# Nanobody variants against Cellulomonas adenylyl-sulfate kinase

The target is adenylyl-sulfate kinase from Cellulomonas.

Target sequence: MHDVHSTSGSRPALVVLGGLPGSGKTTLARGVARALRAVHVRVDTVEQAVLHSSLGVPAVAEAGYAAAMGVAADNLRLGLDVVADSVNPVAASQDGWRWVGAESGARVVEILVVCTDPVAHRGRVEGREADIPGHVQPTWEGVATTELDAWASAAVLDTAGATPEESVAAALALVARER

Starting nanobody: EVQLVESGGGLVQPGGSLRLSCAASGFTSDDYVEYWVRQAPGKGLEWVATIISDGRTTYYVDSVKGRFTISRDNAKKSLYLQMNSLRAEDTAVYYCARLDLDPDPEYFSVAPNTYRGQGTLVTVSS

Computed backbone of the complex, before any changes:
């Protein structure tokens, strides 16, 4: 067997964020990506591009995740860190990101972002403006009733009461840990 | 009981250097992150640099890479920020901050584990 890991401790990181809309996930993703100089791969961006295209499809199902995972893998194989930014509501998508890390030689850091202050969470959801043109924003009722599959391998990071900078510091600490 | 105390701010000309210090006391956790944030006049907080408790793993915002160095002296329980080649846009109040990490891998609440000092003013002006 040929050993291709000749340098210690320098594998690229795949930082997988999950969480409901309004949890602070995308703000966190941007901050972490800037700190690491990582590629920010946002599944919403991919999905909206497909929905707004001439394909005329009413939904994208898993295609957005599949495309985002492909882009992430390409960048990880170049040795670039990647922050994967999506809700990750089902075990299949969570497992998919872990598979990307294994196949790309990356270390995988999984973080479920939550906001346990329901007033603050609702305020974030209801006060959001689309940063992707045409992206229909979820209602609070839609967010509040959404259930996520258990994600046992993810660290849960609660942003309630924290500034974006405090949350980024916490995420960077999790990225620095070796599991 | 815990305390973070910053020092070393002041007035400096563009191109100059300053070294900020932060003394930590009363903390018992060995698993933590220390960082600097700054707030320029009329702006929000901006993260500047982070160091993990191992004293080796560091992260920087792009605007300071190559000019600023974060370091820690574990024996003195002190955090430092060496700032070289200072620019007018580096003018800000600089805050030392610390996040104590919970060893529980299942849940981590940020706000109750975060500590910040009172800040030290850095002014870069000719």
């Amino acid at each position: 067997m040929h050993d291709v890991h000749s340098t210690s401790g320098s594998r690229p990181a795949l930082v997988v964020l999950g969480g409901l809309p309004g949890s602070g996930k995308t703000t966190l993703a941007r901050g972490v990506a800037r700190a690491l100089r990582a590629v920010h791969v946002r599944v919403d961006t991919v999905e909206q591009a497909v929905l707004h295209s001439s394909l005329g499809v009413p939904a994208v199902a898993e295609a957005g995740y599949a495309a985002a995972m492909g882009v992430a893998a390409d960048n990880l194989r170049l040795g670039l860190d990647v922050v994967a930014d999506s809700v990750n509501p089902v075990a299949a998508s969570q497992d998919g990101w872990r598979w990307v890390g294994a196949e790309s030689g990356a270390r995988v850091v999984e973080i479920l972002v939550v906001c346990t202050d329901p007033v603050a969470h609702r305020g974030r959801v209801e006060g959001r403006e689309a940063d992707i043109p045409g992206h229909v924003q979820p209602t609070w009722e839609g967010v509040a009733t959404t259930e996520l599959d258990a994600w046992a391998s993810a660290a849960v990071l609660d942003t309630a009461g924290a500034t974006p900078e405090e949350s980024v510091a916490a995420a960077l600490a999790l990225v620095a840990r070796e599991r | 009981e815990v305390q973070l105390v910053e020092s070393g701010g002041g007035l400096v000309q563009p191109g100059g250097s300053l070294r900020l210090s932060c003394a930590a006391s009363g903390f018992t956790s060995d698993d933590y992150v220390e960082y600097w944030v700054r707030q320029a006049p009329g702006k929000g907080l901006e993260w500047v640099a982070t160091i993990i408790s191992d004293g080796r793993t560091t992260y920087y915002v792009d605007s300071v890479k190559g000019r600023f160095t974060i370091s820690r002296d574990n024996a003195k329980k002190s955090l430092y920020l060496q700032m070289n080649s200072l620019r007018a846009e580096d003018t800000a109040v600089y805050y030392c901050a610390r996040l104590d990490l919970d060893p529980d891998p299942e849940y981590f609440s940020v706000a109750p584990n975060t500590y910040r000092g009172q800040g030290t003013l850095v002014t870069v002006s000719s």

All structures and binding effects described here are computed, not measured.

## 1. p.Asp102Gln + p.Ala111Val

These replacements in the binder's CDR3 (numbered sequentially along the chain) are predicted to diminish binding sharply. In the starting design, Asp102 makes a backbone hydrogen bond to target Arg177, and Ala111 rests against the target loop at Gly161 and Ala162. The variant cannot be placed reliably on the target. Valine may crowd that loop, but neither replacement is tested alone. The starting design remains the incumbent.

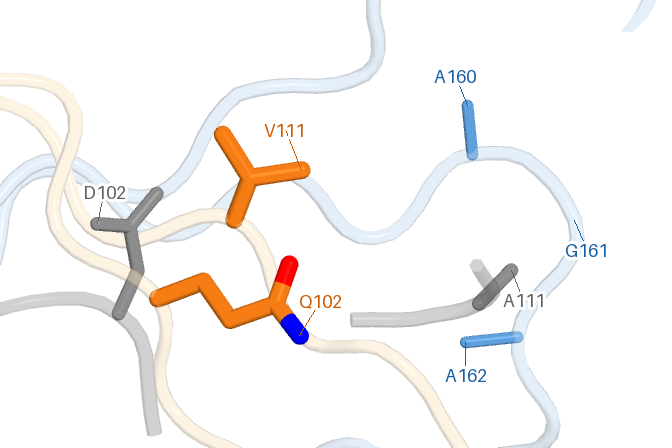
The p.Asp102Gln + p.Ala111Val variant is laid onto the earlier pose near target Ala160, Gly161 and Ala162, with old side chains gray, new ones orange and target residues blue. Dashes in these pictures mark polar contacts in a single prediction; the text counts only contacts that most of the models share.

## 2. p.Pro105Leu

Predicted binding is improved by this CDR3 replacement, and the variant becomes the incumbent. Proline has no lasting target contact, whereas leucine grazes target Arg177. Binder Phe108 also gains contact with that arginine, while Leu101 and Asp102 lose their packing and hydrogen bond to it, respectively. The benefit may come from the loop resettling as much as from leucine itself.

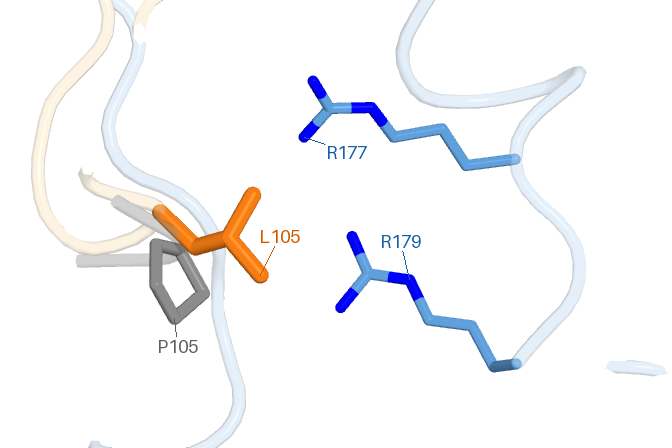
The p.Pro105Leu site is shown with target Arg177 and Arg179.

## 3. p.Tyr59Leu + p.Val110Tyr

This pair underperforms the incumbent badly in silico. Binder Tyr59, in CDR2, normally lies against target Leu36 and Leu172, and Val110, in CDR3, nestles among target Leu157, Ala162, Glu166 and Ser167. No dependable binding geometry emerges for the variant. Tyrosine may be too large for valine's niche, though losing the ring at 59 could also matter.

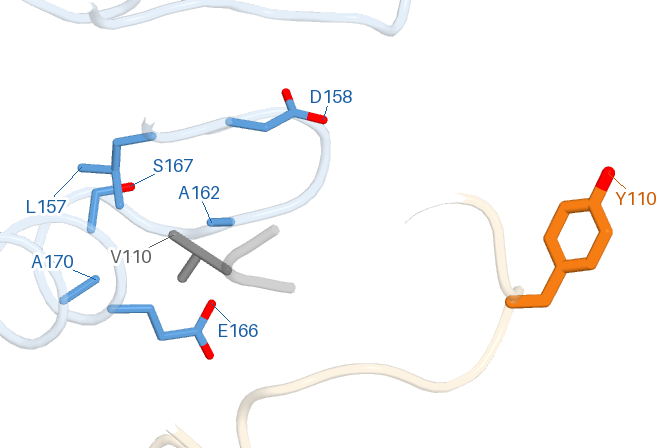
The p.Val110Tyr replacement is laid onto the earlier pose among target Leu157, Ala162, Glu166 and Ser167.

## 4. p.Asp102Pro

Proline at this CDR3 position is predicted to boost binding and is carried forward. The aspartate only brushes target Arg177, and proline has no persistent contact. Nearby, however, binder Leu105 now packs against target Leu174 and Arg177, while binder Phe108 trades Arg177 for target Ala170. Proline restricts backbone rotation, so it plausibly holds the loop in a shape that suits this target helix.

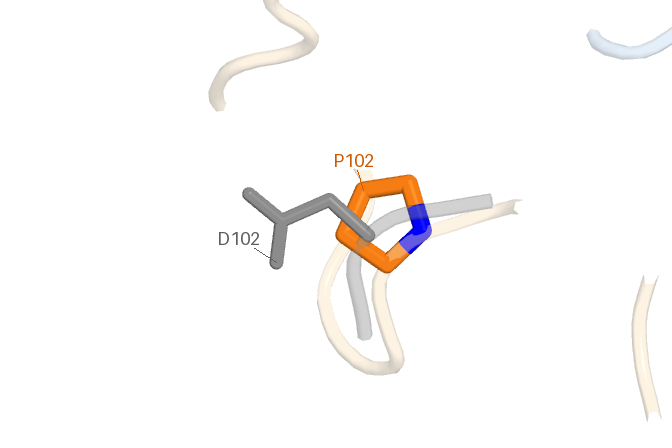
The p.Asp102Pro site has no target residue near enough to draw.

## 5. p.Asp31Gln + p.Tyr107Asn

With these replacements, predicted binding is much weaker. Binder Asp31, in CDR1, forms a salt bridge with target Arg177; the neutral glutamine instead meets target Glu165 in a shifted pose. In CDR3, Tyr107 lies against target Val156 and hydrogen-bonds to Asp158, but the shorter asparagine keeps neither contact. Binder Leu105 and Glu106 lose interactions too. Either replacement could be responsible, and neither is kept.

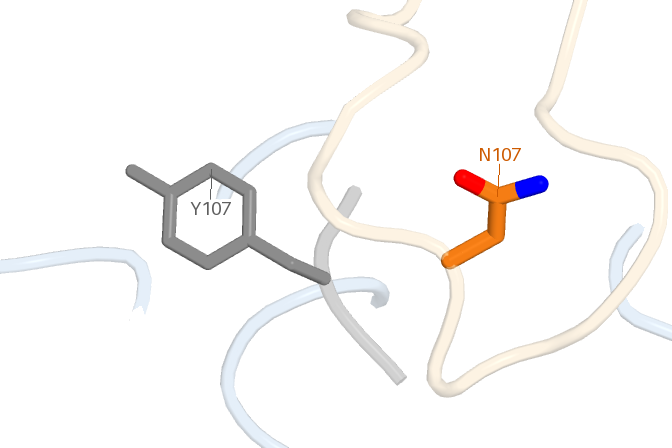
The p.Tyr107Asn site is shown with the old binder laid onto the new pose and no target residue within drawing range.

## 6. p.Phe108Trp

Enlarging this CDR3 ring is predicted to be severely damaging. Both residues make backbone hydrogen bonds with target Val156 and Asp158 and touch Leu157, Ala170 and Leu174. The visible loss is between binder Leu105 and target Leu174. The bulkier indole may displace its neighbor, but the contacts hardly explain so large a penalty.

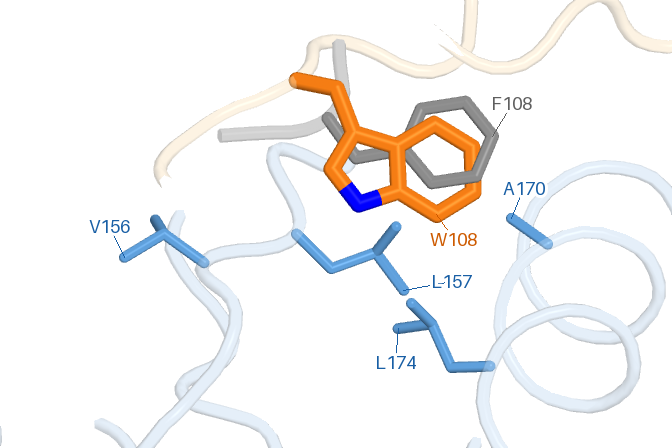
The p.Phe108Trp site is shown with target Val156, Leu157, Ala170 and Leu174.

## 7. p.Val110Ala

Predicted binding is greatly reduced when this CDR3 side chain is trimmed. Alanine preserves the backbone hydrogen bond to target Asp158 but gives up valine's packing against target Leu157, Ala162, Glu166 and Ser167. Because the replacement stands alone, it suggests that filling this space between strand and helix matters, and that backbone pairing cannot compensate.

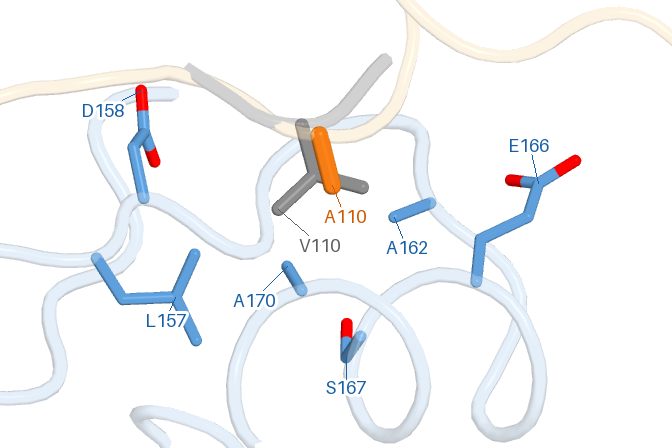
The p.Val110Ala site appears among target Leu157, Asp158, Ala162, Glu166 and Ser167.

## 8. p.Leu99Gly

This CDR3 variant falls far behind the incumbent in predicted binding. Binder Leu99 covers target Ala170, and with glycine the complex has no trustworthy arrangement. Glycine both removes a hydrophobic side chain and loosens the backbone, either of which could account for the result.

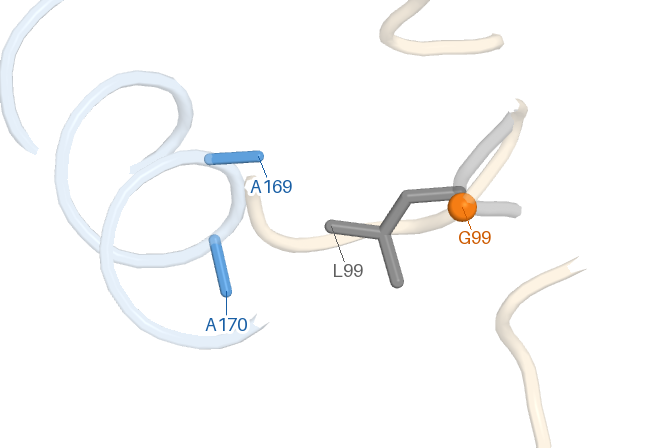
The p.Leu99Gly replacement is laid onto the earlier pose beside target Ala169 and Ala170.

## 9. p.Tyr59Arg + p.Leu101Phe

Together these are predicted to diminish binding drastically. In the incumbent, Tyr59 contacts target Leu36 and Leu172, and CDR3 Leu101 sits on target Ala173; the variant's placement is too uncertain to assign contacts. Arginine would bring charge to a nonpolar patch, and phenylalanine would add rigid bulk against a helix, but their effects cannot be separated here.

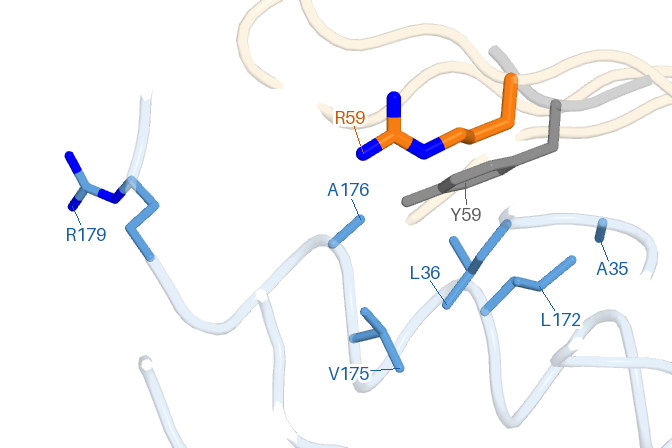
The p.Tyr59Arg site is shown with target residues including Ala35, Leu36 and Leu172.

## 10. p.Leu101Tyr

Tyrosine at binder position 101 also underperforms heavily in silico. Where leucine rests on target Ala173, the variant yields no convincing complex. An aromatic ring may fit poorly this close to the helix. That would be consistent with the previous variant, although it does not clear Arg59.

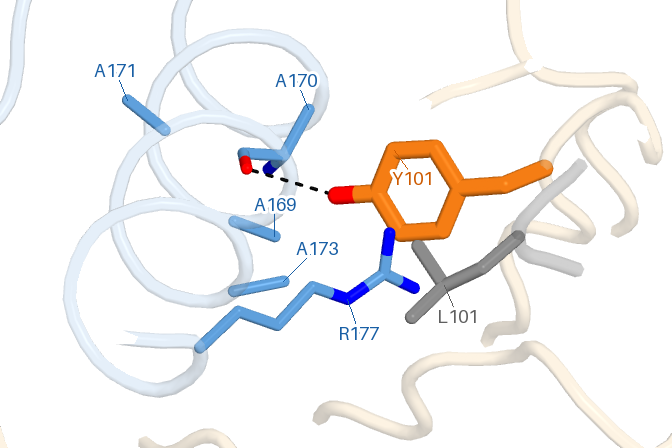
The p.Leu101Tyr site is shown with target residues including Ala170, Ala173 and Arg177.

## 11. p.Ser29Pro + p.Phe108Leu

This combination is predicted to be advantageous, and both replacements enter the incumbent. Binder position 29, in CDR1, has no sustained target contact as serine or proline. Leu108 retains the backbone bonds to target Val156 and Asp158 and the contact with Ala170, but lacks phenylalanine's contacts with Leu157 and Leu174. Given the tryptophan result, less bulk may let CDR3 sit more comfortably. Proline could also stabilize CDR1, so the credit belongs to the pair.

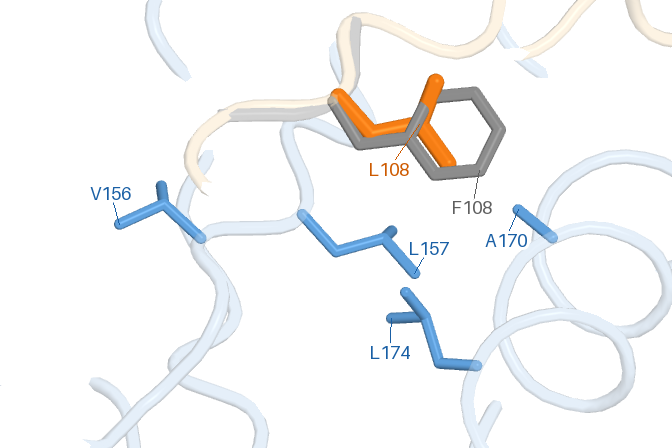
The p.Phe108Leu site appears beside target Val156, Leu157, Ala170 and Leu174.

## 12. p.Ile52Ala

Predicted binding is essentially unchanged by this CDR2 replacement, so the incumbent keeps isoleucine. Ile52 leans on target Ala176, which alanine scarcely reaches. Binder Thr57 picks up that contact, perhaps compensating. Elsewhere, binder Val37 parts from target Glu165, and binder Leu108 from target Ala170, without evident net cost.

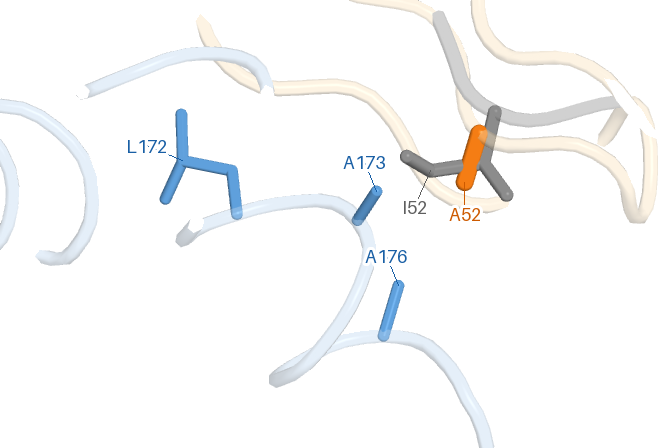
The p.Ile52Ala site is shown with target Leu172, Ala173 and Ala176.

## 13. p.Glu106Gly

Removing this CDR3 side chain is predicted to be tolerated, with no clear gain, and the incumbent stands. Glutamate and glycine make the same main-chain hydrogen bond with target Val156, which probably explains why the side chain is dispensable. Binder Tyr107 loses its hydrogen bond to target Asp158, suggesting that this bond is not essential either.

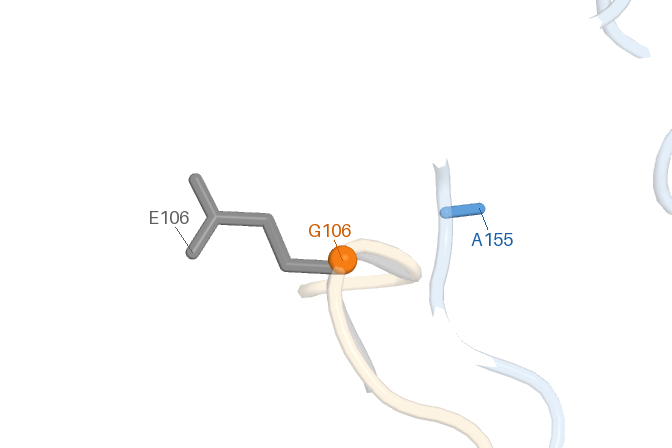
The p.Glu106Gly site appears beside target Ala155.

## 14. p.Asp104Glu

Predicted binding is far weaker after this CDR3 replacement. Asp104 has no stable target contact, yet with glutamate the pose shifts and the new side chain skims target Pro164. Binder Val37 leaves target Glu165, and binder Ala111 leaves target Ala162. Since charge is conserved, aspartate's shorter reach may help shape the loop, though the contacts do not establish this.

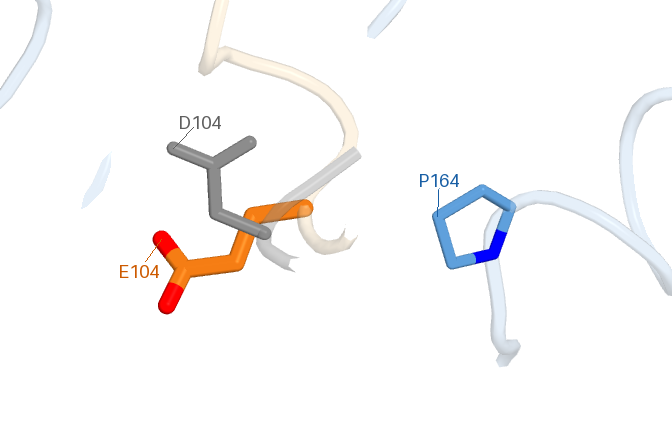
The p.Asp104Glu site is shown near target Pro164, with the old binder laid onto the new pose.

## 15. p.Asp104Tyr

Tyrosine at the same binder position is predicted to be highly damaging, and aspartate stays. There is no steady target contact to lose, yet the variant finds no reliable orientation. With both a similar and a very different residue faring poorly, a structural role for Asp104 within the binder seems likely.

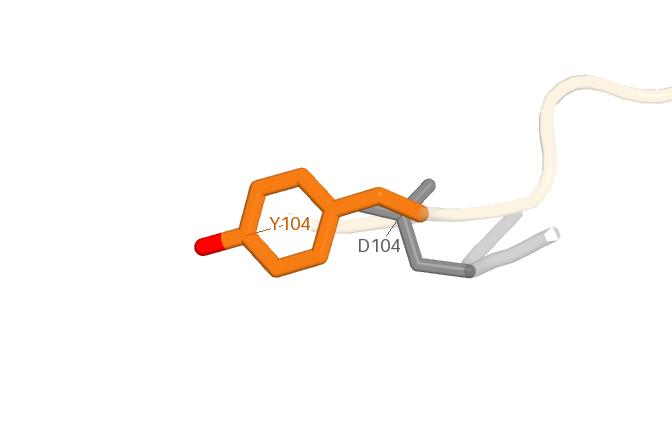
The p.Asp104Tyr site is shown with no target residue close enough to include.

## What the predictions favor

The best design is variant 11, which carries p.Ser29Pro + p.Asp102Pro + p.Pro105Leu + p.Phe108Leu. It far outperforms the starting nanobody in silico, and its interface is modelled with confidence.

Final sequence: EVQLVESGGGLVQPGGSLRLSCAASGFTPDDYVEYWVRQAPGKGLEWVATIISDGRTTYYVDSVKGRFTISRDNAKKSLYLQMNSLRAEDTAVYYCARLDLPPDLEYLSVAPNTYRGQGTLVTVSS

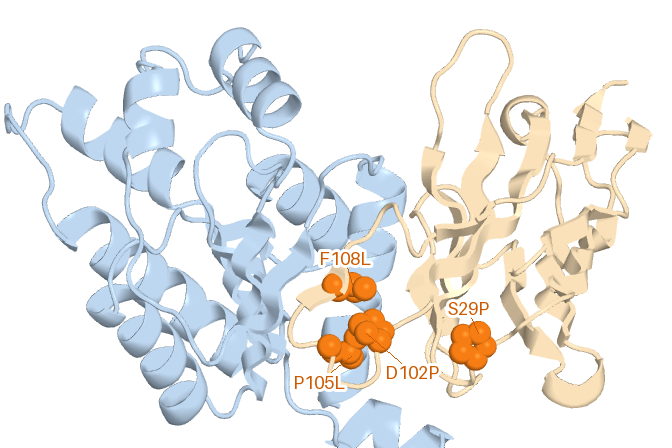
The final complex shows the target in pale blue and the binder in pale orange, with side chains that differ from the start as orange spheres.

The predictions favor a CDR3 that pairs with the target strand at Val156 and Asp158 through the backbones of binder residues 106, 108 and 110. Position 106 needs no side chain for this, whereas 110 does best with valine filling the neighboring niche. At 108, leucine (tested alongside Pro29) or phenylalanine is preferred to tryptophan.

Along the target helix from Ala170 to Arg177, the favored side chains are aliphatic: binder leucines at 99, 101 and 105, apparently supported by Pro102. Binder position 52 accepts something smaller. The best design also retains Tyr59 against target Leu36 and Leu172, Tyr107 over the strand, and a small Ala111 beside the target loop, although these were only varied in pairs. Its framework adds Trp47 packing and a salt bridge from Asp62 to target Arg37, both untested.

In the binder, the predictions argue against stripping side chains at 99 or 110, adding aromatic bulk at 101 or 108, and replacing Asp104, which appears to matter even without a steady contact with the target.